The target is a thioesterase domain-containing protein from Betaproteobacteria, and the sequence used here may cover just one domain of it. The site is a stretch of beta strands and their neighbouring loops, with both hydrophobic and charged side chains. The starting design, an 82-residue minibinder, meets it with a helix, strands and loops, and also reaches the target's C-terminal tail.

Target sequence: MDATSDQTLEQWQKKLSFLPYNRELDLRFGELTERGCILRLPYRPELIGDPESGALHVGAIAALVDTTFGYAVHRRLSERRGFATLDLRIEHLQRSTAGQDILCVGDCHKLTANVAFVRGSVYHDDPGAAIATGVGIYMFTGGATPMAARETE

Starting binder: GVSPAELRRAVRAGVALAEEVARELAEEEDVREARIVQVAAREPFPGRRVVLVTVTLERRFRDGRIRISNVRRLYDFDLPGN

Modelled complex:
Amino acid sequence: MDATSDQTLEQWQKKLSFLPYNRELDLRFGELTERGCILRLPYRPELIGDPESGALHVGAIAALVDTTFGYAVHRRLSERRGFATLDLRIEHLQRSTAGQDILCVGDCHKLTANVAFVRGSVYHDDPGAAIATGVGIYMFTGGATPMAARETE
Amino acid sequence: GVSPAELRRAVRAGVALAEEVARELAEEEDVREARIVQVAAREPFPGRRVVLVTVTLERRFRDGRIRISNVRRLYDFDLPGN
């Protein structure tokens, strides 16, 4: 394990908050787990998708899932690797409750040579009473592949 | 620009990578089959000897769902091999 696996929750929060997109949503690390993480999206009126119910916009839920799954992959990696979403599917099951934060758990349950597989759910207090569920597949990118023949001199 | 031989080398490398990815995707129990359905190559940076290979994969699930995904990789003929 490299030094990144020993980092504190505060250090992971700093990484998360480095990106303006994550700061705009006020995303918070709640927990690091064996195979991933739990993130929290604080309830804010600006994120309401249905003014009558107070339910959060499905776009905010999707942003939480995408970010959580990405950090679940980072959590499982012993070294930094670039990766990109190969596929992300979210099933929205029910509305969020007005005034309540939402949590997302991401479980990176399988790594292969080229691919990371993540699953998870969005919930208020019980992952079994999910607001949404998701599956994600991420492909390691690694930058450009060198193709020039090696010089023998 | 790249030569025709270099273009073929990039395409072969992109296909080989995508075949590896398809095998890894097909390891999932709910996936019946994963296969390549399209290959495309282009030179995205004028004046550079770089090829972008995009390989489109189709996953067919045991429940009948179908998902399309793209495997993309740059192949740089100005960078020496590892």

Nothing here is measured in a lab: every structure and every outcome is computed. Each variant is built on the current lead, which at first is the starting design, and is compared with it.

What is the verdict on A13R, V71P and R72I together?

Prediction: Strongly detrimental. In the lead, Ala13 on the helix grazes the target's Met147, Val71 in a loop rests against its Met139, and Arg72 on the fourth strand has no steady partner. The variant cannot be placed reliably on the target, so the contacts do not reveal which mutation matters. The starting design stays.

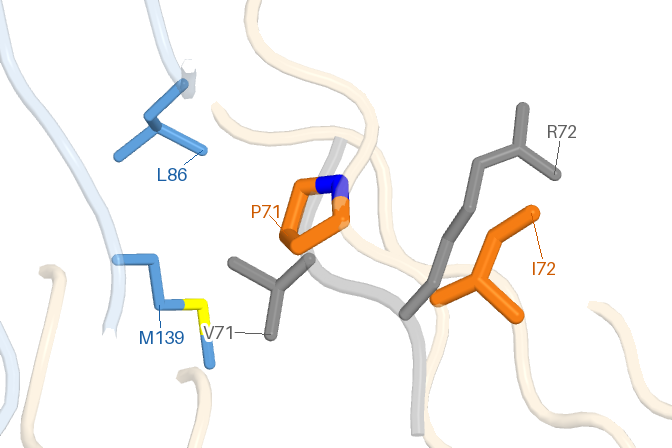
V71P and R72I laid onto the earlier pose, with old side chains gray, new ones orange, and the target's Leu86 and Met139 blue. In every panel, a dashed line is a polar contact in that particular model; some don't hold up in repeat predictions, and the text doesn't count them.

Are E27A and S69L favourable or unfavourable for binding?

Prediction: Very unfavourable. The binder's Glu27, on the helix, forms a salt bridge with the target's Lys110, and its loop residue Ser69 hydrogen-bonds to the backbone of the target's Leu86. Alanine has no charge and leucine no hydroxyl, so either loss could contribute. No dependable pose emerges, and both mutations are dropped.

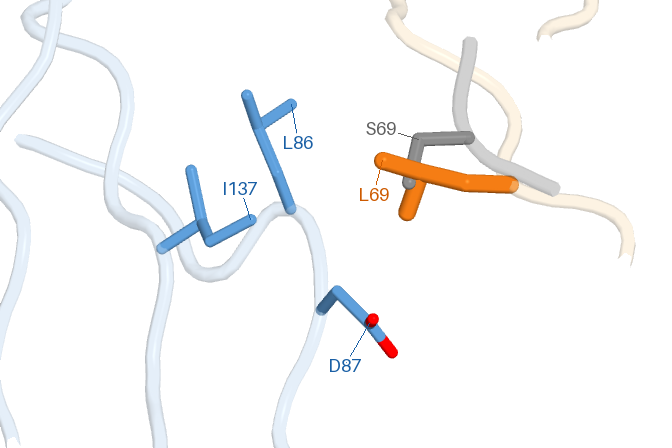
S69L beside the target's Leu86, Asp87 and Ile137.

Do L25I and V71P compromise recognition of the target?

Prediction: Yes, severely. The binder's Leu25 reaches from the helix into a hydrophobic patch formed by the target's Leu86, Phe117 and Ile137. Isoleucine is equally greasy but branches nearer the backbone, and may fit less well. With Val71 also changed and the pose uncertain, that remains a guess. The lead is unchanged.

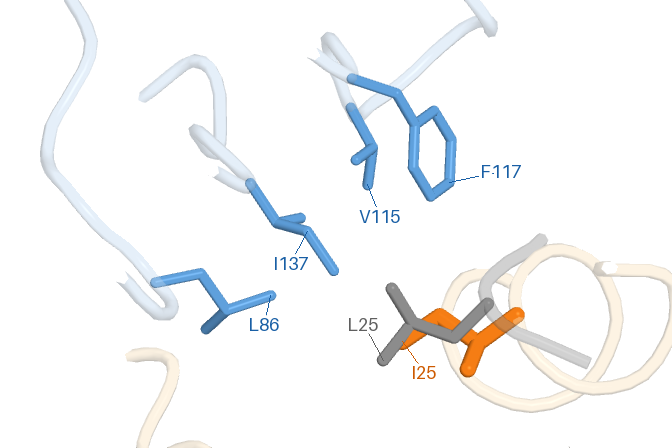
L25I laid onto the earlier pose, among the target's Leu86, Val115, Phe117 and Ile137.

How should L25M, S69M and Y75R bind relative to the current lead?

Prediction: Likely far worse, so the lead stands. Methionines replace the binder's Leu25 in the hydrophobic patch and its hydrogen-bonding Ser69. Arginine puts a charge where Tyr75, on the fourth strand, lies against Thr145 and Met147 of the target's tail. Any of these could be costly, and there is no trustworthy pose to tell them apart.

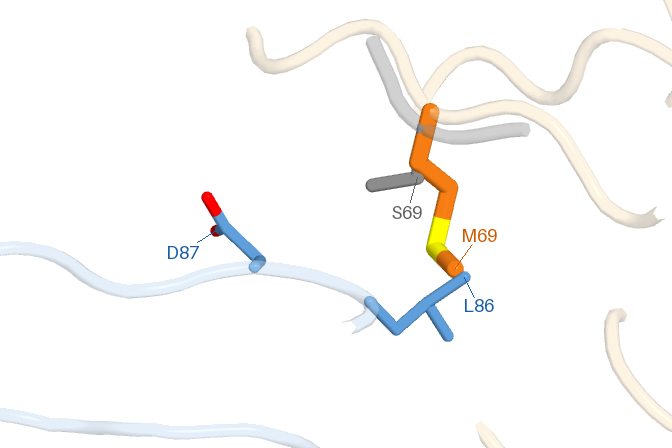
S69M laid onto the earlier pose, near the target's Leu86 and Asp87.

Do A10S and S69L leave the target bound more firmly?

Prediction: No, much less firmly, and neither is kept. The binder's Ala10, on the helix, only brushes the target's Met147. Ser69 is the likelier source of trouble, since each variant so far with a bulky hydrophobic residue there lacks a reliable pose, this one included. It has never been changed alone, however.

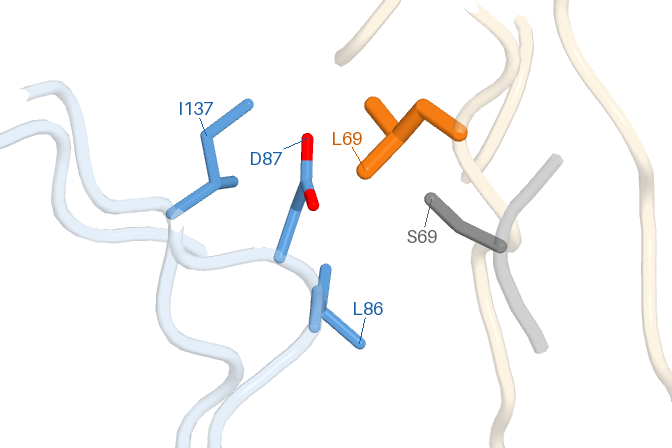
S69L next to the target's Leu86, Asp87 and Ile137.

What is the verdict on L52E with R72I?

Prediction: Strongly detrimental. Neither Leu52, on the binder's second strand, nor Arg72 contacts the target steadily, and the variant finds no convincing placement. Interface contacts do not explain this. A charge in place of Leu52 might unsettle the binder's own fold. The pair is discarded.

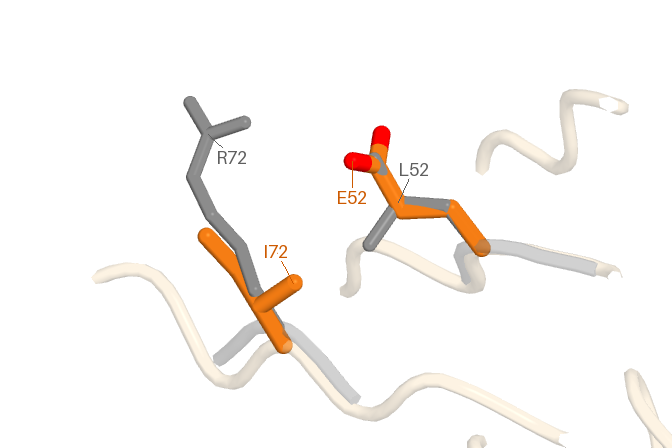
R72I and L52E laid onto the earlier pose, with no target residue close enough to draw.

Are E27Q and R59Y favourable or unfavourable?

Prediction: Very unfavourable. In the lead, Glu27 pairs with the target's Lys110, and Arg59 on the second strand pairs with the target's Asp87. Glutamine and tyrosine can hydrogen-bond but are uncharged, so losing the salt bridges is a plausible cause. The pose is too uncertain to check, and the lead stays.

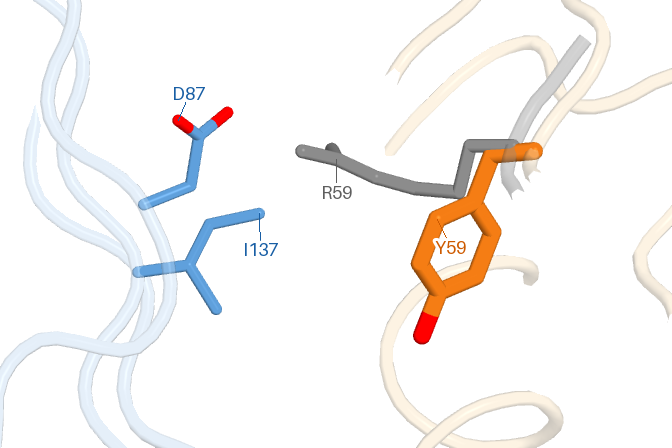
R59Y laid onto the earlier pose, near the target's Asp87 and Ile137.

Do E27V and Y75H compromise recognition?

Prediction: Yes, badly. Valine removes the binder's charge opposite the target's Lys110 and is a poor helix former. Histidine offers the target's Thr145 and Met147 a smaller, more polar ring than tyrosine does. With no settled pose, the two effects cannot be separated, and neither mutation goes forward.

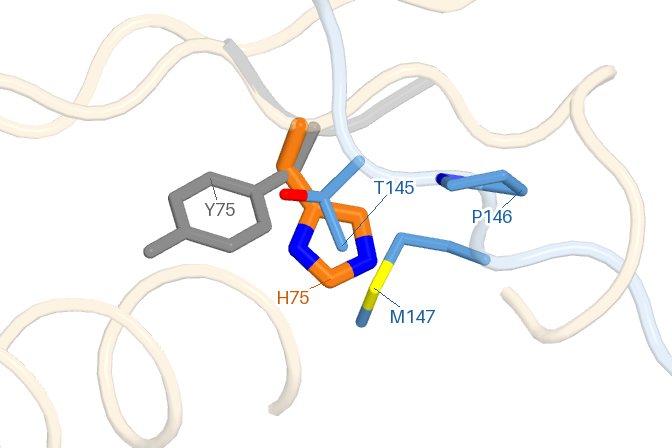
Y75H laid onto the earlier pose, beside the target's Thr145, Pro146 and Met147.

What binding outcome is expected from E27R and P80E?

Prediction: Likely much impaired, again without a reliable pose. Arginine at binder position 27 would face the like charge of the target's Lys110. The binder's Pro80, in its final loop, only skims the target's Pro146 and Ala148. Every replacement of Glu27 has fared poorly, which suggests its charge helps the starting design, though each came with a second mutation. The lead is retained.

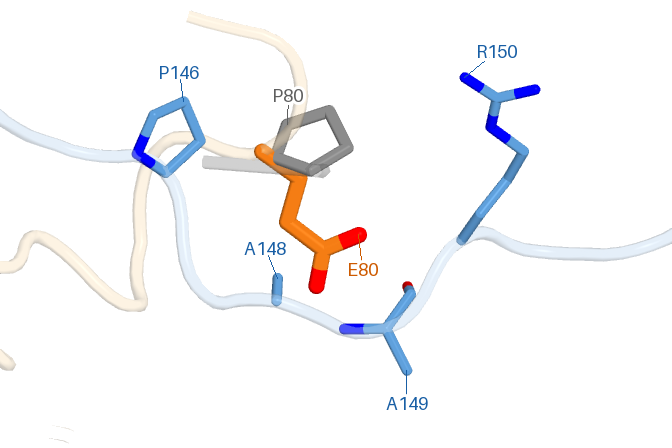
P80E laid onto the earlier pose, near the target's Pro146, Ala148, Ala149 and Arg150.

Do R65H and V71P leave the target held more firmly?

Prediction: Yes, more firmly. Arg65, on the binder's third strand, sits close to the target's positive Arg89, whereas His65 has no steady contact, which probably relieves repulsion. The binder's Pro71 keeps valine's contact with the target's Met139 and adds one with Leu86. Either may deserve the credit, and V71P is evidently tolerable despite its earlier showings. This variant becomes the current lead.

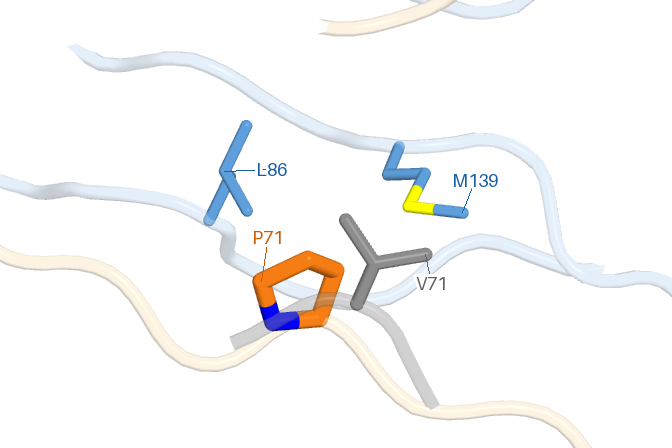
V71P against the target's Leu86 and Met139.

What is the verdict on A40R with R72I?

Prediction: Neutral. Position 40, on the binder's first strand, and position 72 have no steady target contact before or after the change. In this pose the isoleucine apparently has nothing to grip. The lead keeps Ala40 and Arg72.

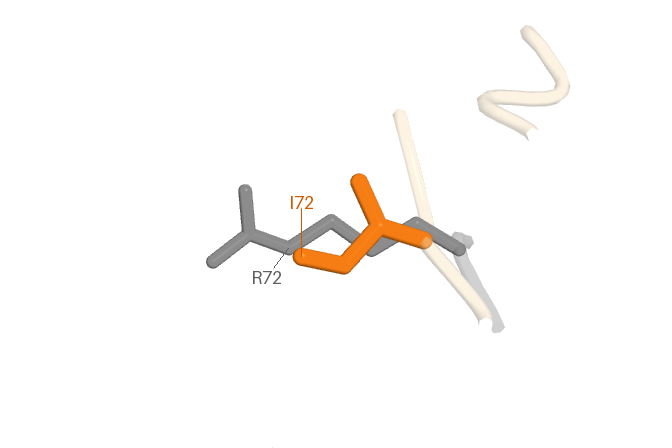
R72I, with no target residue near enough to be shown.

Are A13R and R72I favourable or unfavourable?

Prediction: Very unfavourable. Where Ala13 only grazes the target's Met147, the binder's Arg13 leans on it and hydrogen-bonds to the backbone of Pro146. Ile72 just brushes the target's Thr141. Meanwhile the binder's Leu79 loses its backbone hydrogen bonds to the target's Met147 and Ala148. Since R72I was part of a neutral pair, Arg13 may be disturbing the tail in this pose, at a cost its new contacts do not repay. Both are dropped.

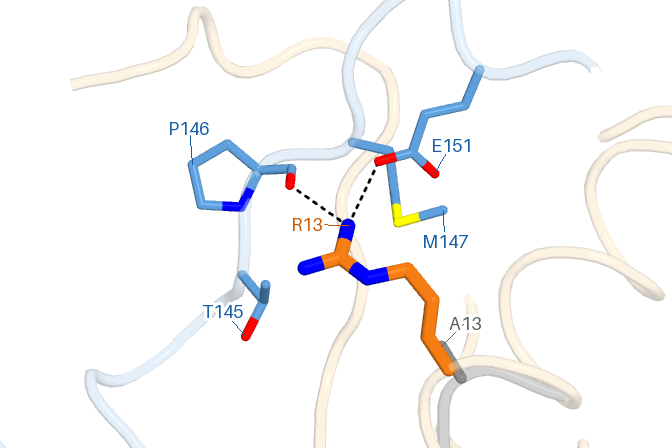
A13R beside the target's Thr145, Pro146, Met147 and Glu151.

Do A13R, S69L and R72I compromise recognition?

Prediction: Yes, severely, and the lead stands. This is the previous variant plus S69L, and now even a credible pose is missing. The comparison suggests that leucine does harm of its own, perhaps by crowding the spot where the binder's small Ser69 meets the backbone of the target's Leu86.

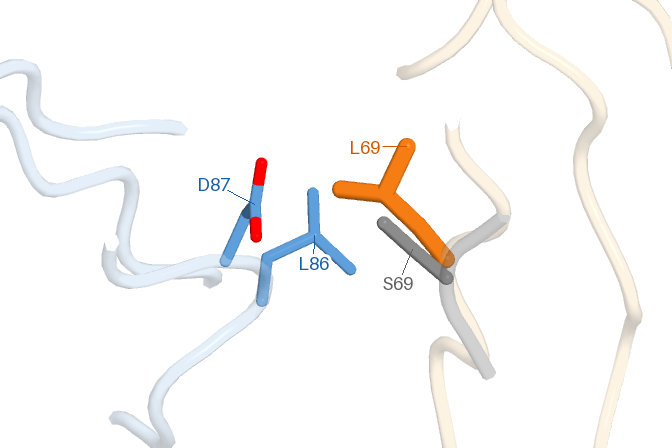
S69L laid onto the earlier pose, by the target's Leu86 and Asp87.

How should A13R, R73S and N82W bind relative to the current lead?

Prediction: Likely better. Arg73, on the binder's fourth strand, hydrogen-bonds to the backbone of the target's Phe140 and Thr141, while Ser73 merely rests on Thr141. The binder's Arg13 and C-terminal Trp82 have no steady partners, where alanine and asparagine lightly touched the target's tail.

The pose shifts. The binder's Glu24 gains contact with the target's Val115, and its Leu57 with Leu86, while its Arg9 lets go of Met147 and its Val21 of Asn114. The gain may come from this reseating on the strands, but no single mutation can be credited. All three enter the new lead.

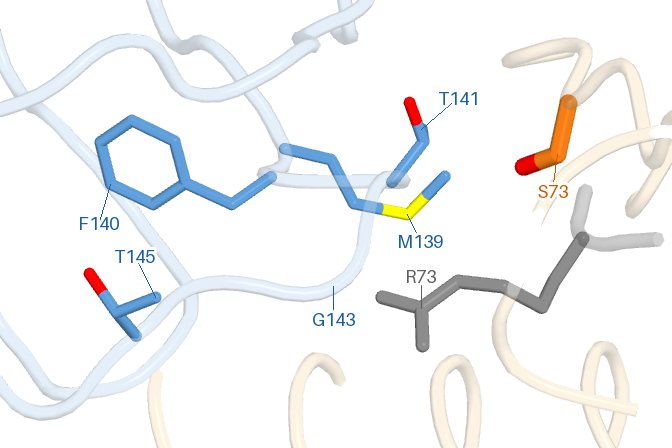
R73S near the target's Met139, Phe140, Thr141 and Thr145.

Do R59I and R67Y leave the target bound more firmly?

Prediction: No, far less firmly. The binder's Arg59 forms a salt bridge with the target's Asp87, and its Arg67, on the third strand, lies against the target's Arg89 despite their like charges. Any relief from neutralising Arg67 seems outweighed, perhaps by leaving Asp87 without a positive partner, as the earlier R59Y variant also hints. No dependable pose is found, and both arginines stay.

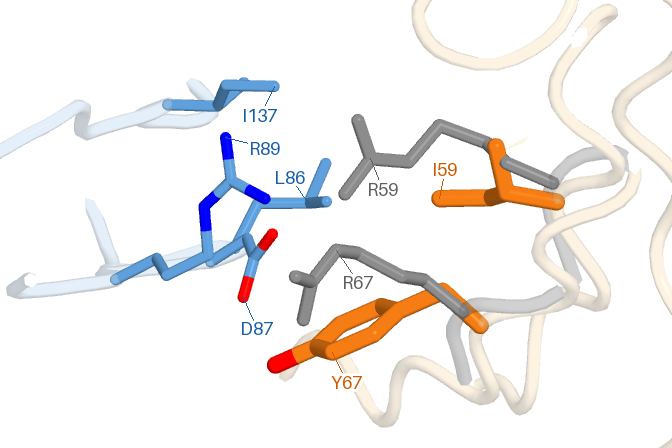
R67Y and R59I laid onto the earlier pose, near the target's Leu86, Asp87, Arg89 and Ile137.

What is the verdict on R72I with S73R?

Prediction: Beneficial. The binder's Arg72 hardly reaches the target's Ala84, but Ile72 nestles against Ala84, Leu86 and Met139, a hydrophobic surface that suits it. The restored Arg73 touches the target's Thr141 more lightly than serine did.

The pose shifts again. The binder's Asn70 now hydrogen-bonds to the backbone of the target's Thr85 and pairs backbone to backbone with Leu86. In exchange, the binder's Ser69 loses its hydrogen bond to Leu86, and Pro71 leaves Leu86 and Met139. Ile72 appears to take over the proline's role, a contact it did not make in earlier poses, though its effect is not isolated from S73R. This variant becomes the lead.

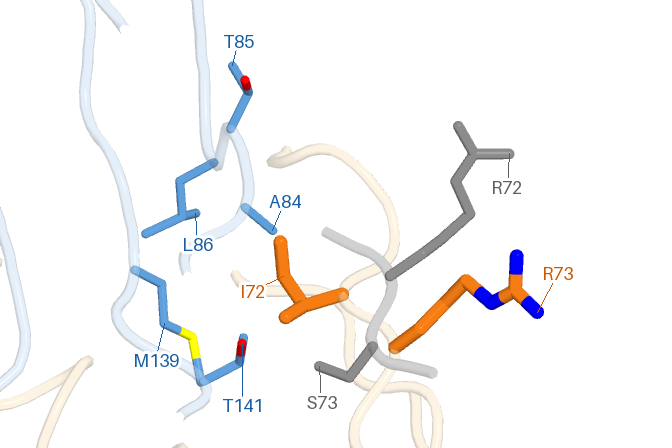
R72I and S73R with the target's Ala84, Thr85, Leu86, Met139 and Thr141.

Are L17N, L25Y and L57I favourable or unfavourable?

Prediction: Unfavourable. In the lead, Leu17 on the helix covers the target's Asn114 and Met139, Leu25 fills the hydrophobic patch, and Leu57 on the second strand meets the target's Leu86. The variant adopts a different pose. Its Asn17 contacts the target's Pro20, Tyr21 and Glu24, its Tyr25 lies on the target's Phe18, and its Ile57 has no steady partner. Altering these leucines together probably spoils the fit to the original site. The lead stays.

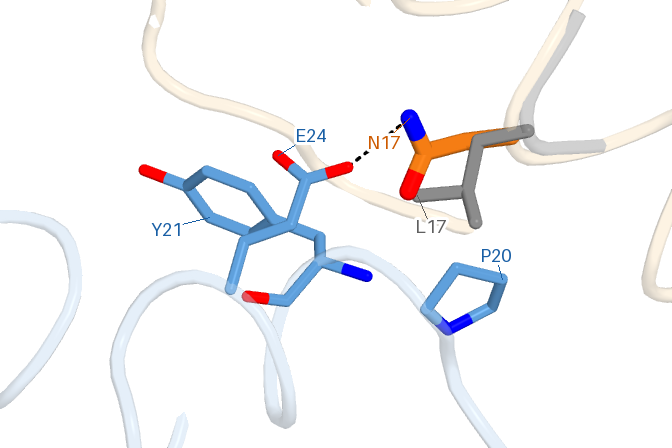
L17N with the old binder laid onto the new pose, near the target's Pro20, Tyr21 and Glu24.

The best design overall is the R72I and S73R variant, which differs from the start by A13R, R65H, V71P, R72I and N82W. It is predicted to be far better than the start, with a confidently modelled interface.

Final binder: GVSPAELRRAVRRGVALAEEVARELAEEEDVREARIVQVAAREPFPGRRVVLVTVTLERRFRDGHIRISNPIRLYDFDLPGW

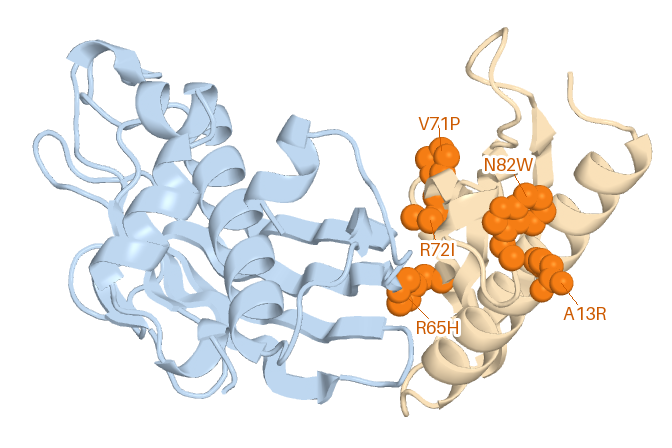
The final complex, with the target pale blue, the binder pale orange, and side chains that differ from the start as orange spheres.

For this target, the predictions favor hydrophobic side chains over the surface formed by its Ala84, Leu86, Val115, Phe117, Ile137 and Met139. The binder supplies Leu17, Val21, Leu25, Leu57, Ile72 and Leu74. Around them, the modelled interface uses matched polar groups: the binder's Glu20 and Glu24 hydrogen-bond in the target's Thr112 to Asn114 loop, its Glu28 pairs with Lys110, and its Arg59 and Arg67 pair with Asp87. The binder's Asn70 fastens to the target's backbone at Thr85 and Leu86.

The predictions also favor a small serine at binder position 69 and, tentatively, an uncharged residue at 65, near the target's Arg89. They argue against bulky hydrophobic residues at 69, stripping the charges that face the target's Lys110 and Asp87, and reshaping Leu25. Steady contact with the target's tail beyond Thr141 appears dispensable in the final pose. Most of this evidence comes from combined mutations, and context matters: A13R, V71P and R72I together are strongly detrimental to the starting design in the model, yet all three belong to the best one.